Editing a nanobody against a RelE/ParE family toxin

An arginine near the start of the target chain offers a binder both a positive charge and a long stalk to lean against. The target is a type II toxin-antitoxin system RelE/ParE family toxin from Actinomycetes, and the binder is a nanobody. All structures and outcomes here are computed, so however believable they seem, none has been measured.

Target sequence: MYRDWVWWPNDPGRRSRALEEFKDLPKPVRGELLALIRRFLQGESRFKDVKDLGGGIKEIRHRAGNNHYRVLFFIEGEVCVGLTCFYKNQNKTERDDLERARSRRASYG

Starting nanobody, numbered sequentially rather than by an antibody scheme: QVQLVESGGGLVQVGGSLRLSCVVSGSTFSLLTIGWYRQAPGKRREMVADISSLGSTRYAGSVKGRFTISRDNAKKTSYLQMNNVKPEDTGVYYCRLGLRSRYWGQGTQVTVSS

Modelled complex:
Amino acid sequence: MYRDWVWWPNDPGRRSRALEEFKDLPKPVRGELLALIRRFLQGESRFKDVKDLGGGIKEIRHRAGNNHYRVLFFIEGEVCVGLTCFYKNQNKTERDDLERARSRRASYG
Amino acid sequence: QVQLVESGGGLVQVGGSLRLSCVVSGSTFSLLTIGWYRQAPGKRREMVADISSLGSTRYAGSVKGRFTISRDNAKKTSYLQMNNVKPEDTGVYYCRLGLRSRYWGQGTQVTVSS
């Protein structure tokens, strides 16, 4: 069980690009992703909703019609850190999205 | 900008009750732990209670059974109900948003008198 979800870089005085990416998603999608985030914090995620991408990065997954939405994040103690949010018209995370998450994680803290 | 405003502090008699409030603006309150800390003169700031985004609570041993933390996500507010107060509860009470953040309120004074 985790206690907090923050959006990278979680730094007072800096813009959170991760939060902006989340806010750019359609409102119904944001609601569904928040529900999935809350479920993950409870340790109650379903197998299909979260994927381990390696290197400590995990992916929350949501599909609305033909659109696939992703939130990439990592865990530090009791805190989950949302690194990036995006949509795809296919069911697979691209290399560029994963590299963005890895770059943001490396700069975290 | 994240802001936290505490209220409800004041003078209270030993054995009495007091309710503190913390209103938060400018954040994704519903995903963050919110906590209450206190600092007595000459002592370091100590955790009193916190409550996770999902309602899971933790309490310092010295207040367990006497204090109750709660939250209202729609109002972005946390409450600390202080019952059966003791002189040792005197201090400045601060709310904090997030376990790793530096978002603190300005504090509200609680003074327990006999």

That arginine is R3. At the start, the binder's D50 forms a salt bridge with it, while the binder's T33 hydrogen-bonds to the neighbouring target residue D4. The binding loops, CDR1 to CDR3, also reach the target's P12, E78 and a helix carrying R38 and L41. Each mutant edits the best design so far and is compared with it.

The first mutant is L54F, in CDR2, where the leucine rests against the target's R38, L41 and Q42. Predicted affinity is higher. The phenylalanine lies against L41 and Q42, and its broad ring probably covers this partly hydrophobic surface better. The edit is carried forward.

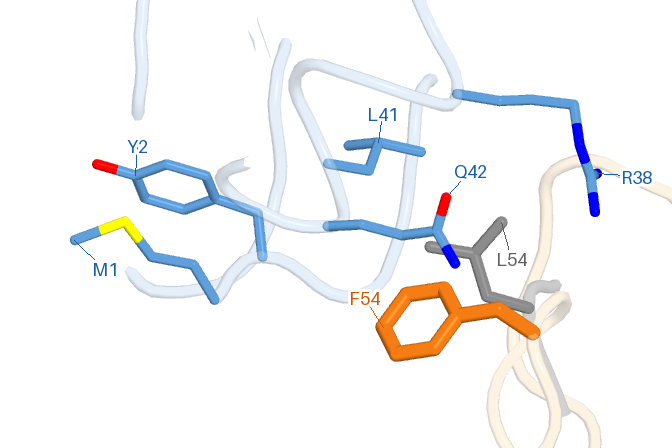
L54F beside target R38, L41 and Q42, with the old side chain gray, the new one orange and target residues blue. Dashes in these pictures mark polar contacts in a single prediction; only those that persist from model to model count as bonds in the text.

L99P/Y103K changes CDR3. L99 touches the target's R3, D4, E78 and V79, with a backbone hydrogen bond to D4, and Y103 touches target P12. The modelled interaction gets much weaker, and the binder cannot be placed reliably. Proline lacks a backbone NH and lysine lacks a ring, so either edit could be responsible.

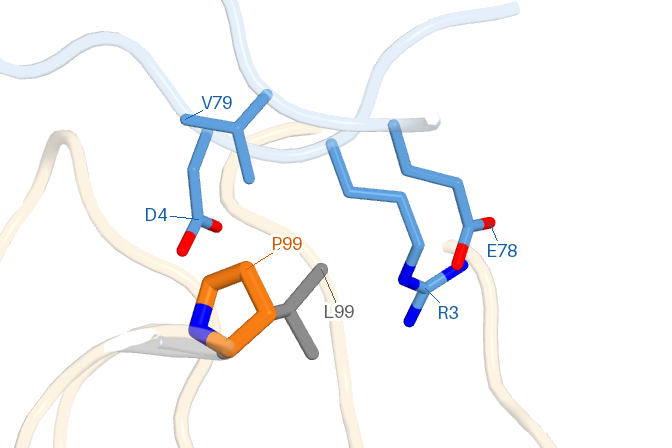
L99P laid onto the earlier pose, near target R3, D4, E78 and V79.

F54Q/L99Q replaces the ring on the target's L41 and Q42, along with the leucine beside its R3, D4, E78 and V79. The pair is predicted to be very damaging. No dependable pose emerges. Making both hydrophobic contacts polar plausibly costs packing, though their shares cannot be separated.

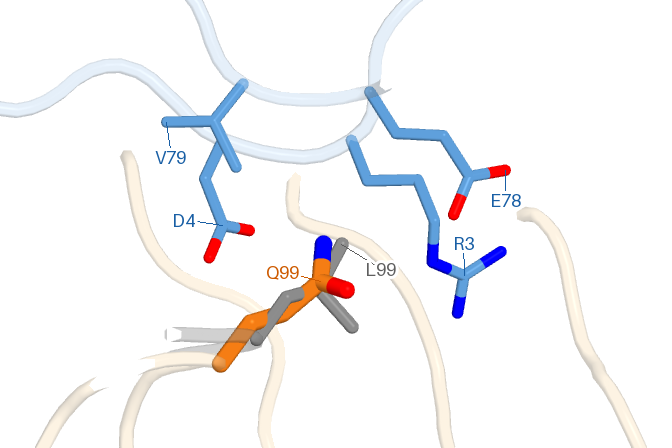
L99Q near target R3, D4, E78 and V79.

In S30T/S56F, the CDR1 serine has a backbone hydrogen bond to target R38, and the CDR2 serine has one to target R3. Predicted affinity is far lower. The binder shifts, T30 has no lasting partner, and F56 lies on the target's R38, L41 and Q42. Binder L31 also loses its backbone bond to target W5. The new packing apparently cannot repay the lost hydrogen bonds.

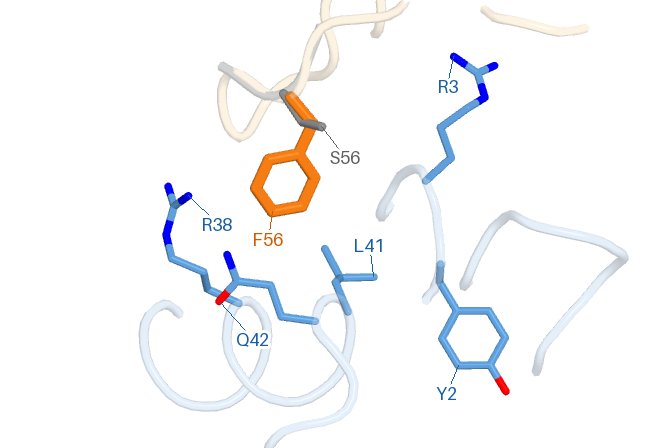
S56F with the old binder laid onto the new pose, near target R3, R38, L41 and Q42.

T28N/L32Y alters CDR1, where T28 has no regular partner and L32 touches target D4. This is predicted to strengthen binding. The pose moves, putting Y32 on target P12 while N28 just grazes target L19. Binder S27 gains packing and a hydrogen bond at P12, although binder L31 leaves target W5. Aromatic rings sit well against proline, which may explain the gain, but neither edit is tested alone. Both are kept.

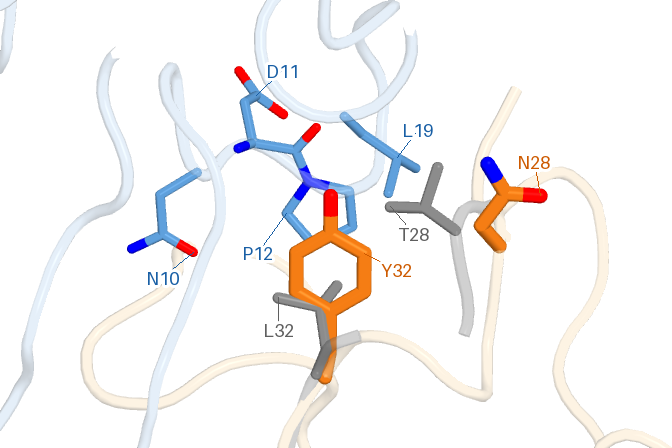
T28N/L32Y with the old binder laid onto the new pose, near target N10, D11, P12 and L19.

Next comes R58D/Y103N. In CDR2, R58 forms a salt bridge with target E78 and lies against target R3 despite their like charges. Y103 now covers the target's D11 and P12 and hydrogen-bonds to D11. The modelled interaction weakens sharply, leaving the pose uncertain. Aspartate could repel E78, and asparagine is too small to replace the ring, so both edits are suspect.

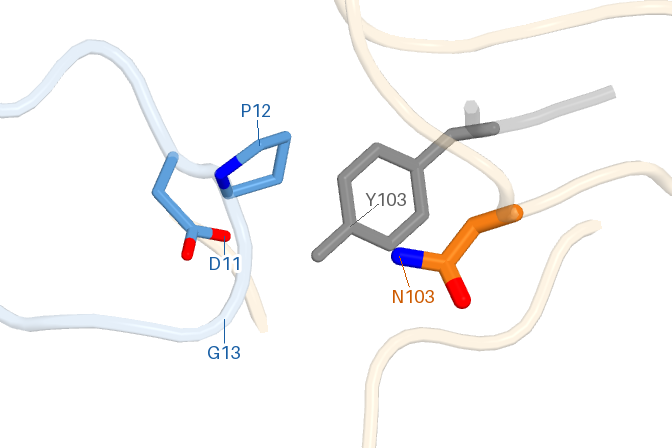
Y103N near target D11, P12 and G13.

Y32L/R102P removes the tyrosine on target P12 and a CDR3 arginine that forms a salt bridge with target D11. The combination is predicted to be tolerated, with about the same affinity. The binder shifts, L32 returns to target D4, and P102 finds no stable partner. Binder L31 regains target W5 as binder S27 leaves P12, so one set of contacts may compensate for another. The best design so far stays unchanged.

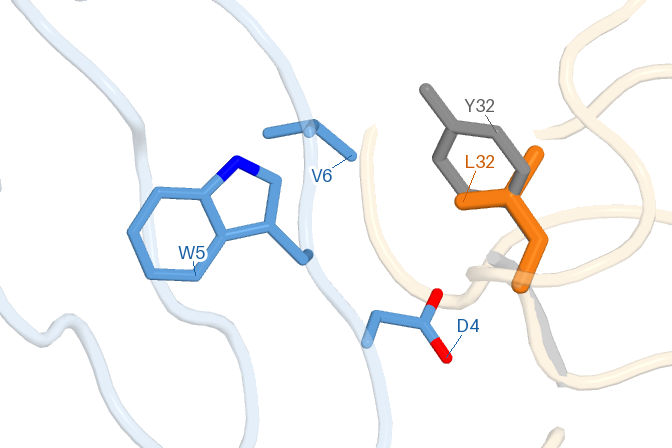
Y32L with the old binder laid onto the new pose, near target D4, W5 and V6.

F54E/S56P replaces the phenylalanine, now against the target's R38 and L41, and the serine hydrogen-bonded to its R3. Predicted affinity falls steeply. In a shifted pose, E54 forms salt bridges with the target's K23 and R30 and touches its L34, while P56 has no steady partner. Binder R58 trades target E78 for D4. The new charge pairs seem a poor exchange for the ring's packing and the bonds to R3.

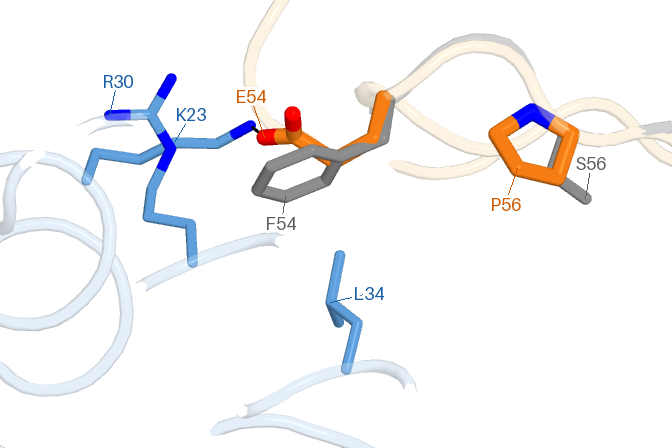
F54E/S56P with the old binder laid onto the new pose, near target K23, R30 and L34.

Y32W/L97F enlarges a CDR1 residue and a CDR3 residue that both touch target P12. The change is predicted to be advantageous. F97 stays on P12, while W32 spreads across the target's V6, N10, D11 and P12. The wider reach of tryptophan is a likely reason, though phenylalanine may contribute too. Both edits join the best design so far.

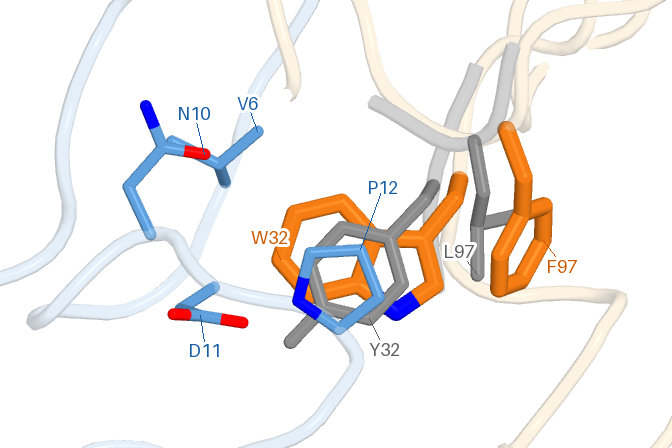
Y32W/L97F near target V6, N10, D11 and P12.

G98L/R102Y changes a CDR3 glycine that only brushes target P12, together with the arginine paired with target D11. The modelled interaction gets weaker. L98 reaches the target's R3 and E78, but binder L99 loses E78, binder F54 loses target I37, and Y102 holds no partner. Crowding by the new leucine or loss of the salt bridge could account for this.

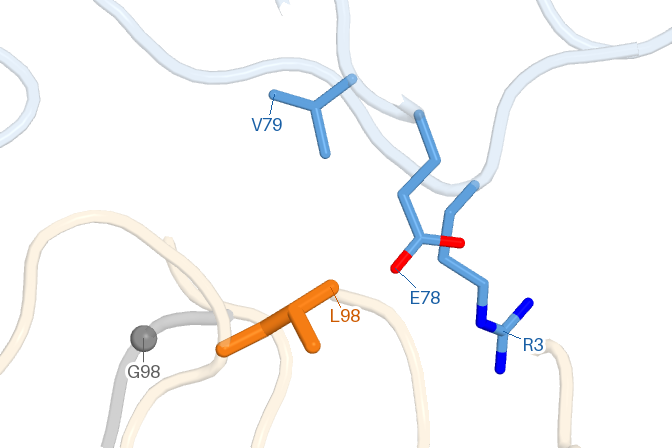
G98L with the old binder laid onto the new pose, near target R3, E78 and V79.

Y103K, on its own, replaces the tyrosine that hydrogen-bonds to target D11 and covers D11 and P12. It is predicted to be very harmful, and no trustworthy pose is found. Lysine might seem a natural partner for aspartate, but charge apparently cannot substitute for the ring and its hydroxyl. This edit may also have been enough to undo L99P/Y103K.

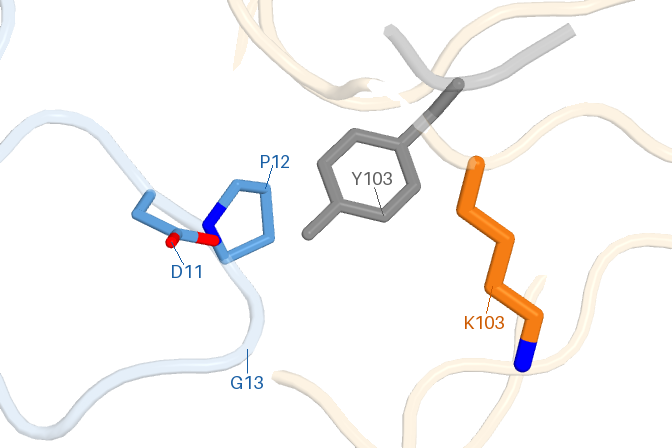
Y103K near target D11, P12 and G13.

G98F puts a ring where glycine lightly touches target P12. Predicted affinity is much lower. F98 contacts the target's R3 and V79, but binder L99 loses target E78 and binder Y103 loses its packing against target D11. As with leucine here, added bulk seems to displace neighbours, so extra contacts need not mean a better fit.

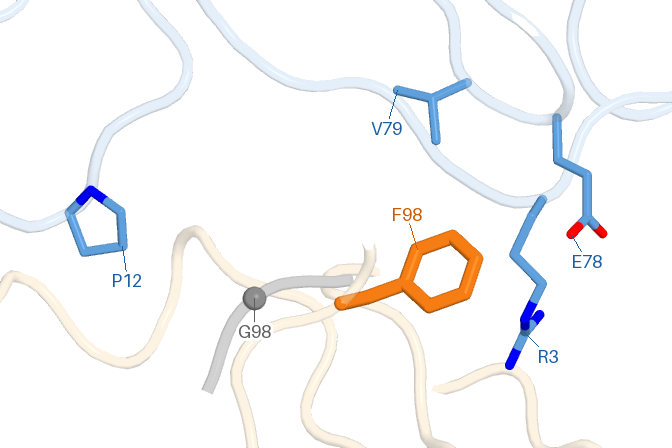
G98F near target R3, P12, E78 and V79.

R58K/Y103T edits the arginine lying against the target's R3 and E78 and the tyrosine on its D11 and P12. This is predicted to weaken binding greatly, and the binder's placement becomes unreliable. Losing the tyrosine could explain the whole effect, so whether lysine can serve at position 58 remains open.

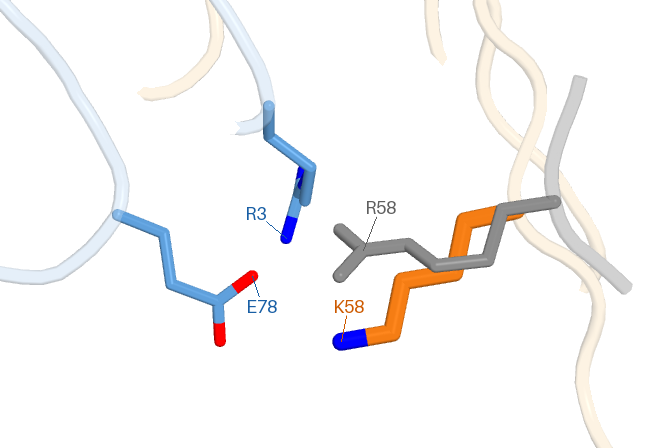
R58K near target R3 and E78.

D50Q/T57E focuses on CDR2. D50 has a salt bridge and a backbone hydrogen bond with target R3, which T57 only skims. The modelled interaction is far weaker, with no credible pose. Removing the charge that pairs with R3 is the likeliest cause, although the added glutamate may also interfere.

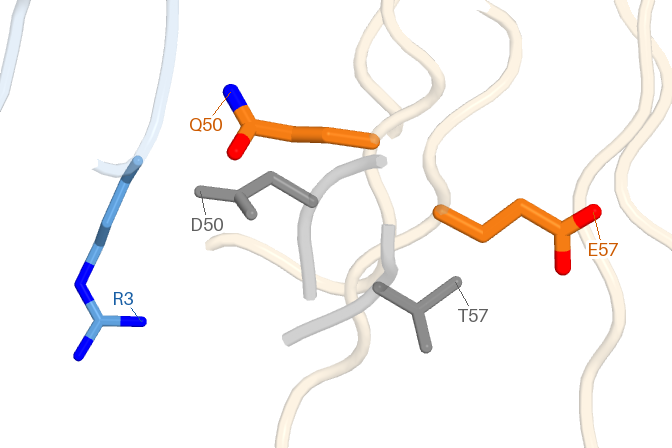
D50Q/T57E near target R3.

L99R replaces the leucine nestled against the target's R3 and E78. The edit is predicted to be severely damaging. R99 forms a salt bridge with E78 and touches target V79, but brings its positive charge close to R3. Binder R58 loses its packing on R3, and binder R102 loses its salt bridge with target D11. An uncharged, hydrophobic side chain probably fits best between these opposite charges, consistent with the earlier glutamine mutant.

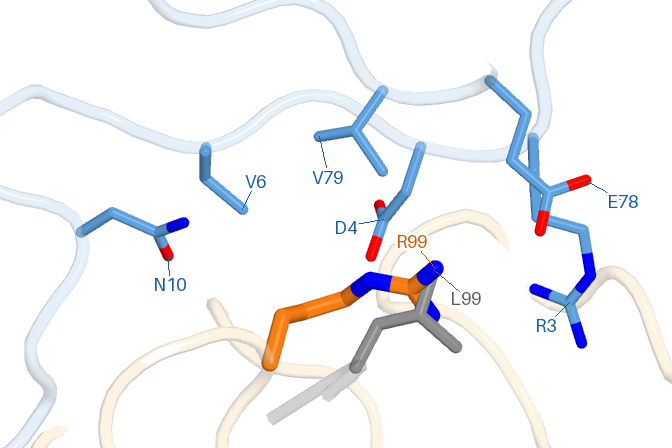
L99R near target R3, D4, E78 and V79.

W32H shrinks the ring spanning the target's V6, N10, D11 and P12. Predicted affinity drops greatly, and the pose can no longer be trusted. Histidine is smaller and more polar, and probably covers this patch poorly. Size alone is not the explanation, since leucine was tolerated here in an earlier design with a different pose.

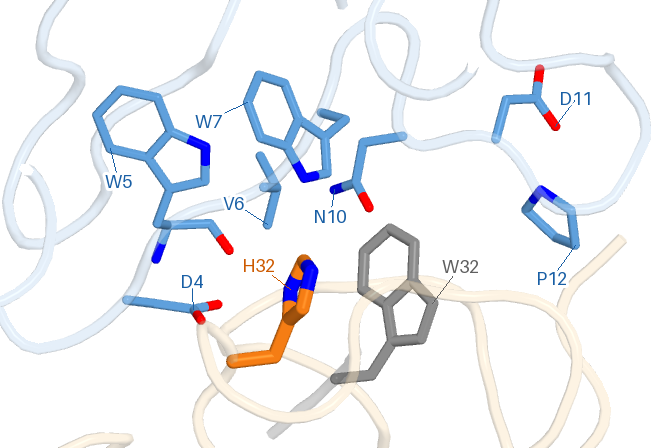
W32H near target V6, N10, D11 and P12.

The best design overall carries T28N/L32W/L54F/L97F. Its predicted affinity is far higher than that of the starting nanobody, and its interface is modelled with confidence.

Final sequence: QVQLVESGGGLVQVGGSLRLSCVVSGSNFSLWTIGWYRQAPGKRREMVADISSFGSTRYAGSVKGRFTISRDNAKKTSYLQMNNVKPEDTGVYYCRFGLRSRYWGQGTQVTVSS

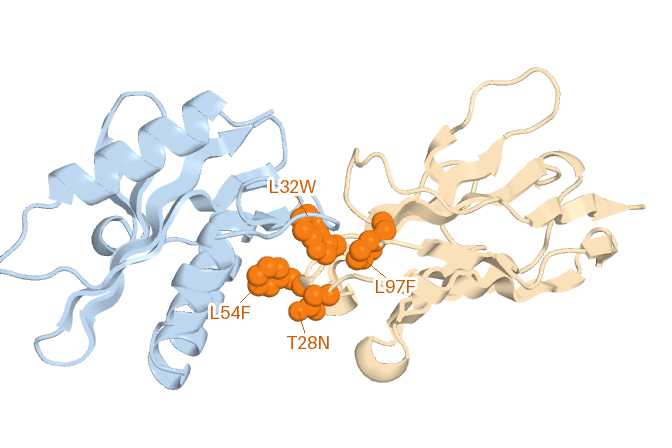
The final complex, with the target pale blue, the binder pale orange and side chains that differ from the start as orange spheres.

The predictions favor a binder that covers the target's D11 and P12 with aromatic side chains: tryptophan at binder position 32 and tyrosine at 103, accompanied by phenylalanine at 97. They also favor phenylalanine at 54, against the target's I37, R38 and L41. Around the target's R3, D4 and E78, they favor keeping the binder's acidic D50, hydrogen-bonding T33, S53 and S56, hydrophobic L99 and basic R58, although of these only L99 was edited alone. The salt bridge from binder R102 to target D11 is less clearly needed.

The predictions argue against bulk at binder position 98, positive charge at 99, histidine at 32 and loss of the tyrosine at 103. Above all, they discourage trading a well-fitted hydrophobic or aromatic side chain for a charged one simply because an opposite charge lies nearby.